User: The target is Protein C10 from Hyalella azteca: MAKPVKLTCAQAKECLTTVLDWVRDDAARDAGVAELVPPGSVEEAREAAGNDMVALMTRVYPIIATLTSAAIVPLGYPKDGSGVLQFERAVQSLLPQDAELARLHSELRSYYLPAVVFPPPHSTSPNP
The starting design is a 64-residue minibinder: MTIEEILKELREYGDAEIEFYERKDGSAYVRVKREDRKRWRYVNLGKDFSLAALRAYAIFLILQ

Folding the sequences together gives this model.
Amino acid sequence: MAKPVKLTCAQAKECLTTVLDWVRDDAARDAGVAELVPPGSVEEAREAAGNDMVALMTRVYPIIATLTSAAIVPLGYPKDGSGVLQFERAVQSLLPQDAELARLHSELRSYYLPAVVFPPPHSTSPNP
Amino acid sequence: MTIEEILKELREYGDAEIEFYERKDGSAYVRVKREDRKRWRYVNLGKDFSLAALRAYAIFLILQ
């Protein structure tokens, strides 16, 4: 049974800072990362998606997830899609204790989540 | 790719319970319960949803 990665606030901040640098600046990406996410890819995907939730999650999130995976695999996270989601859950558990981490986390999520809109909640909880 | 295959993939990668339901009027919703959360959360999909929309909303709920 694989043990969960024990993520510290310092490691989380380092990973998120790296990913944000890669997202913001094509030149910050090393050759391996640039091969996975070519120059201009993030900007093109965001431009195409606008503020549409489905488009953001379909076009932008996979790019951000790819960059995040590259940053977290050295910490022991799985290289498949589960690693990024495990990292997200770990970061979320740390947010109450580190305001800088919360700021970095919010900034990265702003690339693939719509600015305001969420469908109105259902008035009653659905049951199976 | 079917709804069931999408849900199976996302349950595995998200370590979460995910369910899709259709109501009598044909409208649908998806709900997610993450292992680290106590509550189900859900999003209405309406009657004319795409599989891409289903997947996007399920991932969105996993990320919340």
């Amino acid at each position: 049974m694989a043990k969960p990665v024990k993520l510290t606030c310092a490691q989380a901040k380092e990973c998120l800072t790296t990913v944000l640098d890669w997202v913001r600046d094509d030149a910050a990406r090393d050759a391996g990362v640039a091969e996975l996410v070519p120059p201009g890819s993030v900007e093109e995907a965001r431009e195409a998606a606008g503020n549409d939730m489905v488009a953001l999650m379909t076009r932008v999130y996979p790019i951000i997830a790819t960059l995040t995976s590259a940053a977290i695999v050295p910490l022991g996270y799985p290289k498949d899609g589960s690693g990024v989601l495990q990292f997200e859950r770990a970061v979320q558990s740390l947010l109450p204790q580190d305001a800088e981490l919360a700021r970095l986390h919010s900034e990265l999520r702003s690339y693939y989540l719509p600015a305001v809109v969420f469908p109105p909640p259902h008035s009653t909880s659905p049951n199976p | 790719m079917t709804i069931e295959e999408i849900l199976k993939e996302l349950r595995e990668y998200g370590d979460a319970e995910i369910e899709f339901y259709e109501r009598k009027d044909g409208s649908a919703y998806v709900r997610v319960k993450r292992e680290d959360r106590k509550r189900w959360r859900y999003v209405n999909l309406g009657k004319d949803f795409s599989l891409a929309a289903l997947r996007a909303y399920a991932i969105f709920l996993i990320l919340q």
Where do they meet?

Model: The target offers a largely hydrophobic surface around Met53, Val54, Met57, Tyr61 and Leu113, a polar patch with Arg89, Gln92 and Arg109, and a proline-rich tail. The binder sets its second helix against the first, a charged loop by the second, and its strands along the tail. All structures and outcomes here are computed predictions, unchecked by experiment.

User: In the first round, the binder's alanine 52 goes to arginine. Is it correct to say this outperforms the starting design?

Model: No, predicted performance is on par. Ala52, in the second helix, grazes the target's Val54, while arginine only brushes Thr58. The longer side chain seems to find little to hold, so the starting design stays.

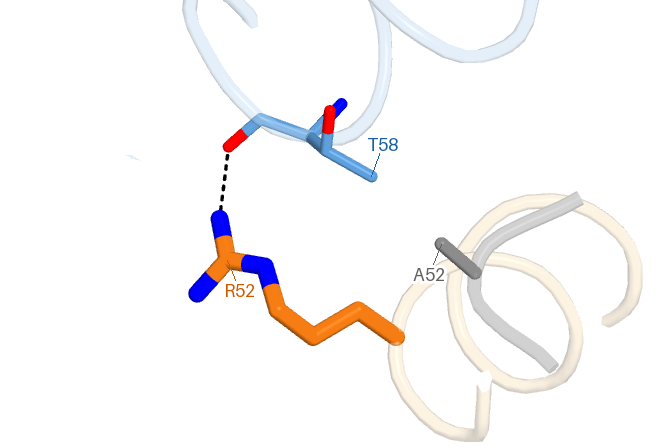
Alanine 52 to arginine near the target's Thr58, with the old side chain gray, the new one orange and target residues blue. Dashes in these pictures mark polar contacts in a single prediction; only those that persist from model to model count as bonds in the text.

User: Is the effect of arginine 31 to histidine with alanine 56 to lysine positive, negative or null?

Model: Strongly negative in the prediction, with no reliable pose. Arg31, in the second strand, has no lasting target contact, but Ala56 nestles against the target's Val54 and Met57. A long, charged lysine probably fits that greasy spot badly, though the pair's effects can't be separated.

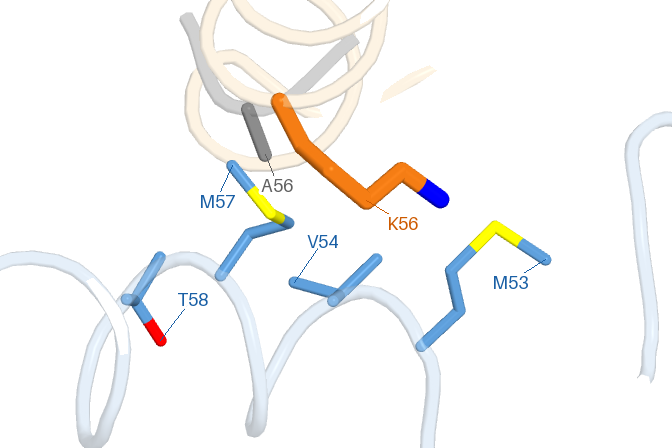
Alanine 56 to lysine, with the target's Met53, Val54, Met57 and Thr58.

User: I'm worried arginine 34 to threonine with leucine 61 to threonine might wreck binding. Should I be?

Model: Yes, binding is predicted to worsen, and the pose becomes uncertain. The loop's Arg34 hydrogen-bonds to the target's Gln92, despite sitting near the like-charged Arg89, and threonine may be too short for that. The binder's Leu61 makes no steady contact, but replacing it could unsettle the helix.

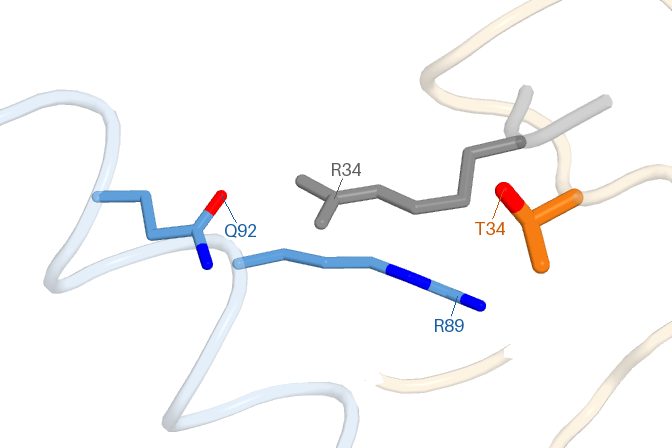
Arginine 34 to threonine, with the target's Arg89 and Gln92.

User: How do arginine 31 to lysine and arginine 34 to histidine affect the favorability of binding?

Model: It is predicted to go down, again without a dependable pose. The change at 31 is conservative and away from the contacts. Both variants lacking Arg34 fare worse, suggesting that its reach to the target's Gln92 matters, though neither changes it alone.

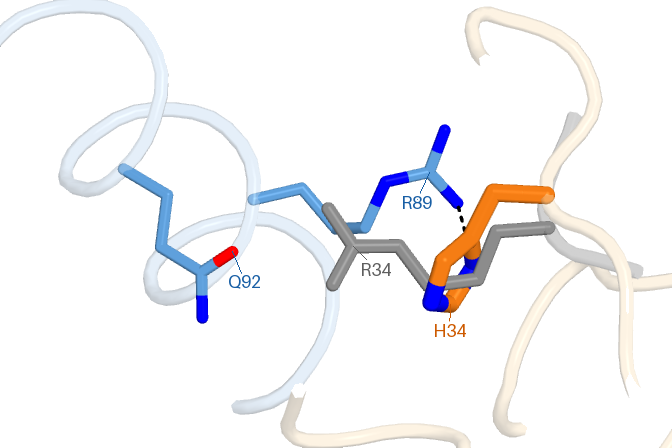
Arginine 34 to histidine, with the target's Arg89 and Gln92.

User: With tyrosine 13 to glutamate and phenylalanine 60 to tyrosine, does the binder become less sticky?

Model: No, it is predicted to be far stickier, and becomes the best design so far. Position 13, in the first helix, rests against the target's Gly81 either way. In the second helix, Phe60 meets the target's Leu113 and Phe118, whereas Tyr60 meets Met53, Leu113 and Pro121. The ring may sit better between helix and tail, but either mutation could be responsible.

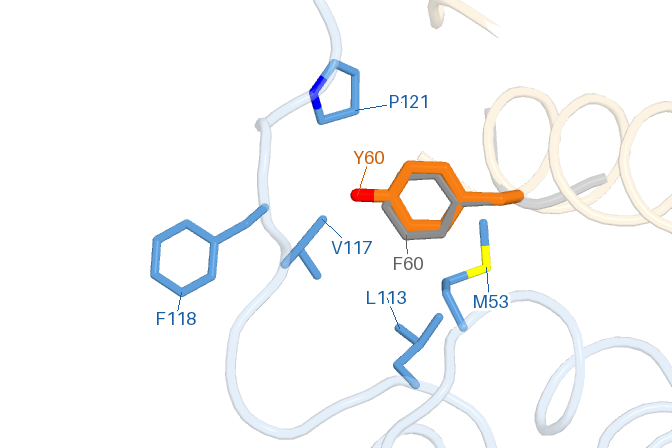
Phenylalanine 60 to tyrosine, with the target's Met53, Leu113, Val117, Phe118 and Pro121.

User: Would methionine 1 to proline with glutamate 35 to proline outperform that design?

Model: Yes, it is predicted to, and both are carried forward. Position 1 stays clear of the target. Glu35 has no steady contact at this stage, and Pro35 just grazes the target's Arg89. Around it, the binder's Asp36 gains a salt bridge to Arg89, and Asp15 a backbone hydrogen bond. Proline may hold the loop in a helpful shape, although it isn't tested alone.

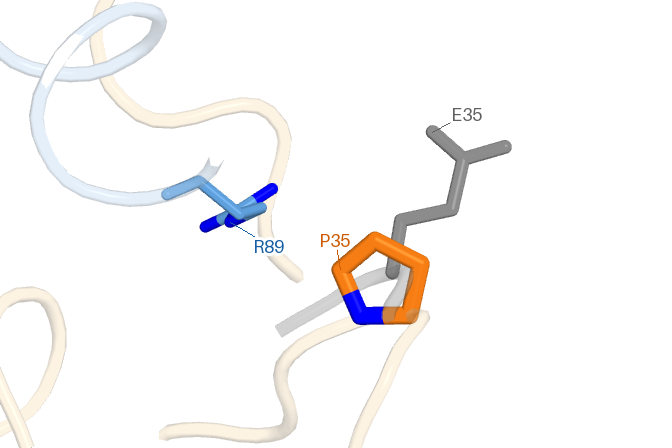
Glutamate 35 to proline, beside the target's Arg89.

User: On this new background, is alanine 52 to arginine positive, negative or null?

Model: Positive, by prediction, making this the best design so far. Alanine only skims the target's Val54 and Thr58, while arginine now lies against Val54, presumably through its hydrocarbon stem. The binder's Tyr57 also gains a hydrogen bond to the backbone of the target's Phe118. A mutation's value can evidently depend on the surrounding design.

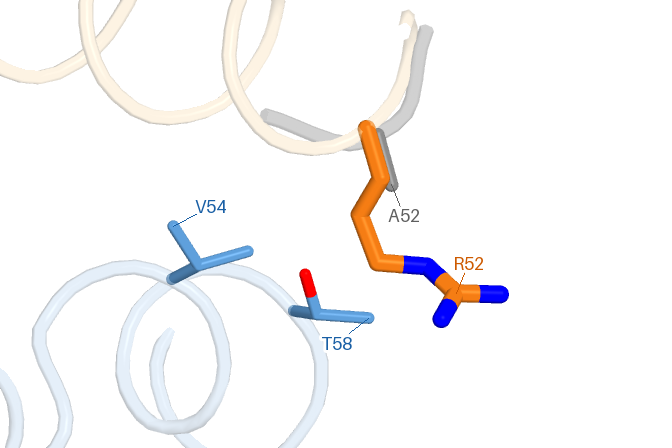
Alanine 52 to arginine, with the target's Val54 and Thr58.

User: Should I worry about aspartate 36 to asparagine with leucine 63 to methionine?

Model: Yes, binding is predicted to worsen sharply. Neutral Asn36 loses the salt bridge to the target's Arg89. Met63, at the second helix's end, keeps leucine's contacts and adds the target's Leu85 and Tyr112, but the pose shifts, and the binder's Asp15 and Arg37 lose their bonds to Arg89 and Gln92. Extra hydrophobic contact apparently can't offset the broken polar network.

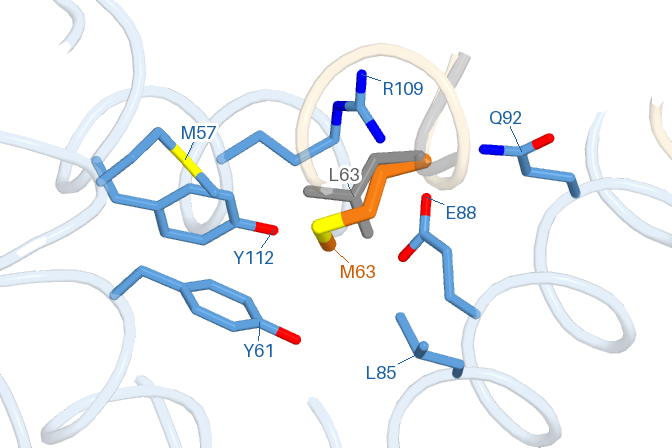
Leucine 63 to methionine, with the target's Tyr61, Leu85, Glu88 and Tyr112.

User: What happens to binding favorability with glutamate 13 to asparagine and aspartate 36 to tyrosine?

Model: It drops steeply in the prediction. Asn13 keeps the target's Gly81 and adds Ser82, but Tyr36 hardly reaches Arg89 and can't form a salt bridge. The binder's Tyr42 also loses the target's His122. Two poor variants now lack Asp36, which hints that its charge matters.

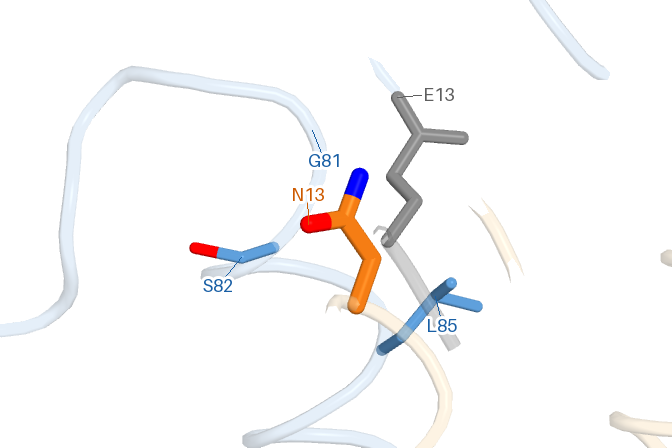
Glutamate 13 to asparagine, with the target's Gly81, Ser82 and Leu85.

User: Do lysine 8 to glutamate and valine 43 to glutamate make it less sticky?

Model: No, it is predicted to be about equally sticky, so neither is kept. Position 8 stays off the interface. Val43, in the third strand, touches the target's Pro119 and Pro121, and glutamate gives that up, while neighboring Tyr42 loses His122. These tail contacts seem dispensable, or are offset by small gains along the second helix.

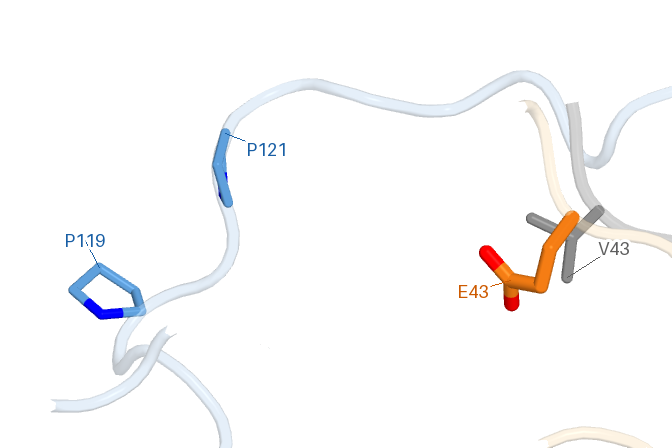
Valine 43 to glutamate, with the target's Pro119 and Pro121.

User: Does asparagine 44 to aspartate with tyrosine 57 to lysine beat the best design so far?

Model: No, they are predicted to be on par, and nothing is carried forward. Position 44 loses a faint touch on the target's Pro119. Lys57 keeps the target's Met53 and Val54, probably with its hydrocarbon stem, but drops tyrosine's contacts with Phe118 and Pro119, hydrogen bond included. The ring appears optional here.

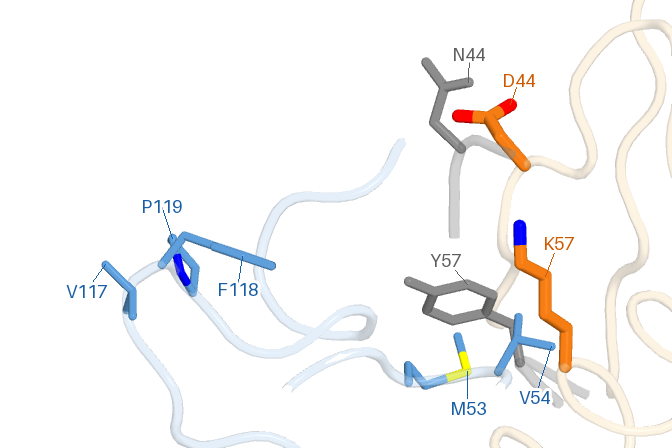
Tyrosine 57 to lysine and asparagine 44 to aspartate, with the target's Met53, Val54, Phe118 and Pro119.

User: Is glutamate 13 to glutamine with alanine 53 to glycine positive, negative or null?

Model: Null, as predicted, so the design stays. Gln13 sits against the target's Gly81 as glutamate does, and the binder's residue 53 only grazes the target's Val54, with or without its methyl group.

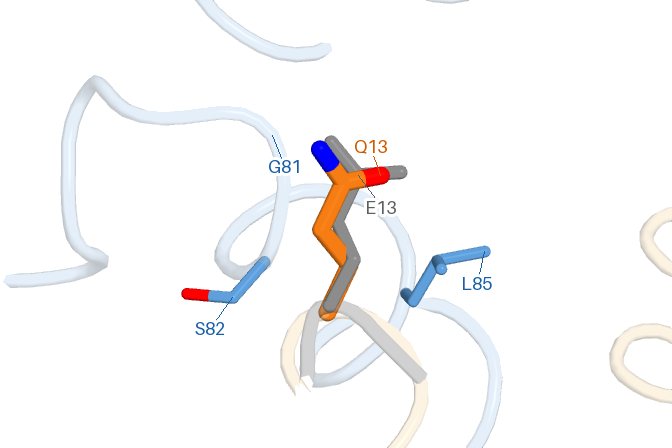
Glutamate 13 to glutamine, with the target's Gly81, Ser82 and Leu85.

User: Might proline 35 to tyrosine damage binding?

Model: Yes, binding is predicted to weaken. Pro35 leans on the target's Arg89, while tyrosine finds no lasting partner. The binder's Asp36 salt bridge and Asp15 backbone hydrogen bond to Arg89 also vanish. Those same bonds arrived with proline, so this single mutation supports the idea that it organizes the loop.

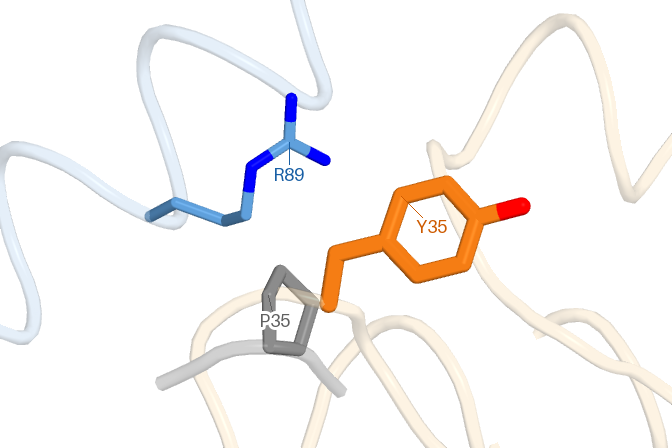
Proline 35 to tyrosine, beside the target's Arg89.

User: How does glutamate 13 to glutamine alone affect binding favorability?

Model: It is essentially unaffected in the prediction, and glutamate stays. The contact with the target's Gly81 persists, so the negative charge seems unnecessary.

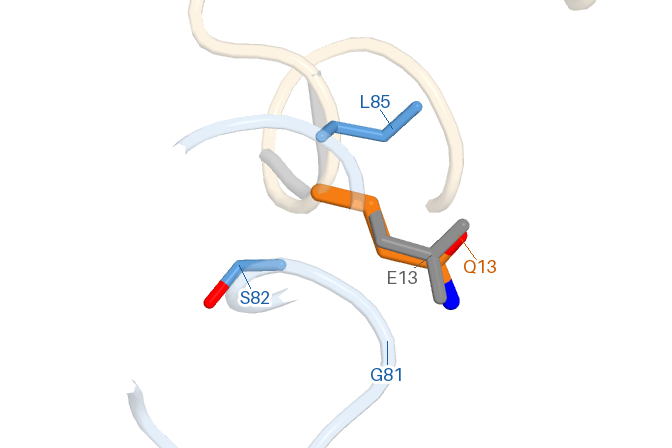
Glutamate 13 to glutamine on its own, with the target's Gly81, Ser82 and Leu85.

User: With isoleucine 59 to alanine and tyrosine 60 to phenylalanine, does it become less sticky?

Model: Yes, far less sticky by prediction. Ile59 lies against the target's Met57 and Tyr61, whereas alanine scarcely reaches Met57. Phe60 keeps the target's Met53 and Leu113 but loses Val117 and Pro121. Both mutations thin the central packing, so the cost can't be assigned to one.

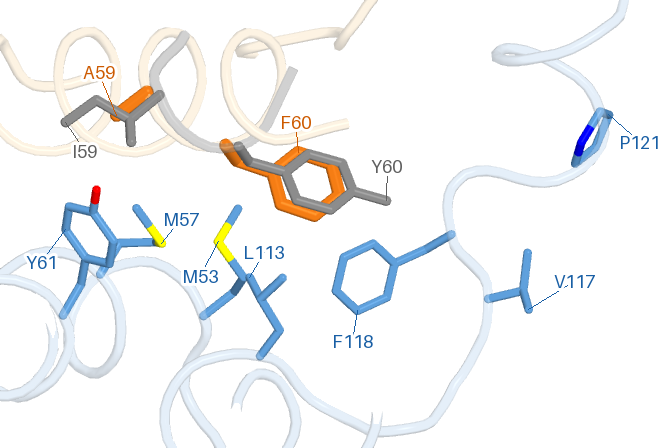
Tyrosine 60 to phenylalanine and isoleucine 59 to alanine, with the target's Met53, Met57, Tyr61, Leu113, Val117 and Pro121.

User: Does arginine 52 to alanine with tyrosine 60 to glutamate outperform the best design so far?

Model: No, it is predicted to underperform badly, with no trustworthy pose. Removing Arg52 undoes an earlier gain by the target's Val54. Glu60 would also put a charge where the ring meets the target's Met53, Leu113, Val117 and Pro121. That is probably the greater harm, since earlier designs dock with Ala52.

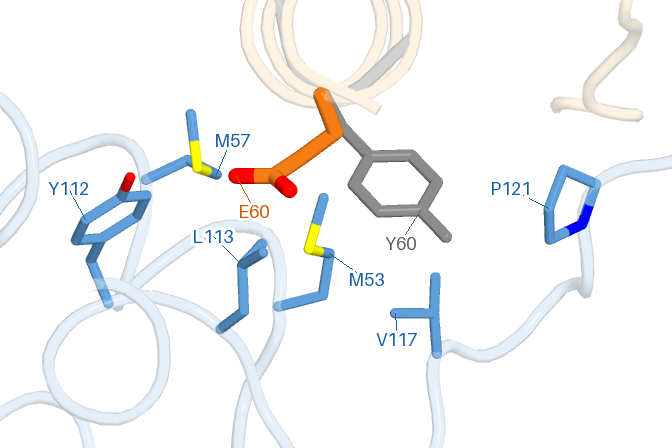
Tyrosine 60 to glutamate, laid onto the earlier design's pose, with the target's Met53, Leu113, Val117 and Pro121.

User: Is glutamate 13 to glutamine with leucine 63 to histidine positive, negative or null?

Model: Strongly negative, by prediction. Gln13 still meets the target's Gly81 and is neutral alone, which points to His63. It keeps leucine's contacts with the target's Tyr61 and Glu88 and the backbone bonds to Gln92 and Arg109, even adding Leu85 and a hydrogen bond to Tyr61. The contacts don't explain the loss; partly burying a polar ring may be costly.

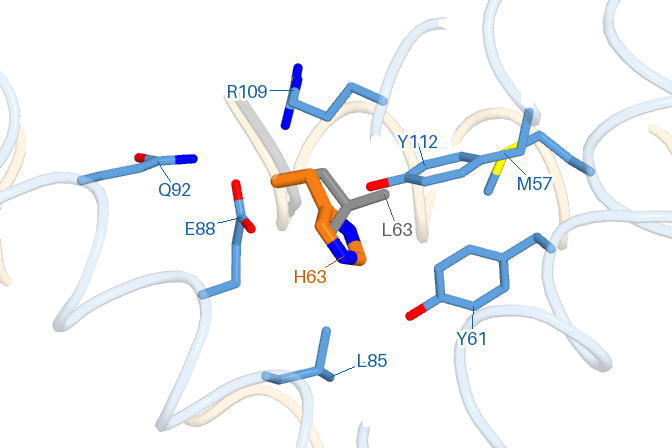
Leucine 63 to histidine, with the target's Tyr61, Leu85, Glu88, Gln92 and Arg109.

User: Which design is best overall, and what does this target want?

Model: The best comes from the seventh round, with Pro1, Glu13, Pro35, Arg52 and Tyr60: PTIEEILKELREEGDAEIEFYERKDGSAYVRVKRPDRKRWRYVNLGKDFSLRALRAYAIYLILQ
It is predicted to bind far better than the start, with a confidently modelled interface.

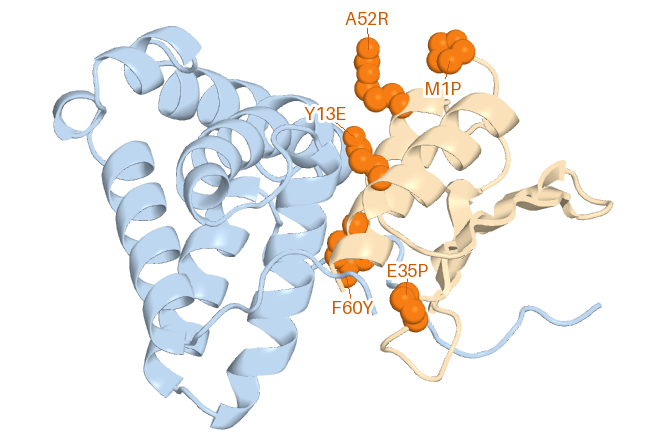
The whole final complex, with the target pale blue, the binder pale orange and side chains that differ from the start as orange spheres.

The predictions favor a second helix that fits the target's hydrophobic surface closely: small Ala56, bulky Ile59, Tyr60 reaching toward the tail, Leu63 at the end, and Arg52 against the target's Val54. At the target's Arg89 and Gln92, they favor acidic Asp15 and Asp36, a rigid Pro35 and a long, hydrogen-bonding Arg34. Binder positions 8, 43, 44, 53 and 57 tolerate the changes tried, and 13 accepts glutamate or glutamine.

They argue against charges at 56 or 60, shrinking 59, histidine at 63, and disturbing the loop at 34 to 36, though most of these warnings rest on paired mutations.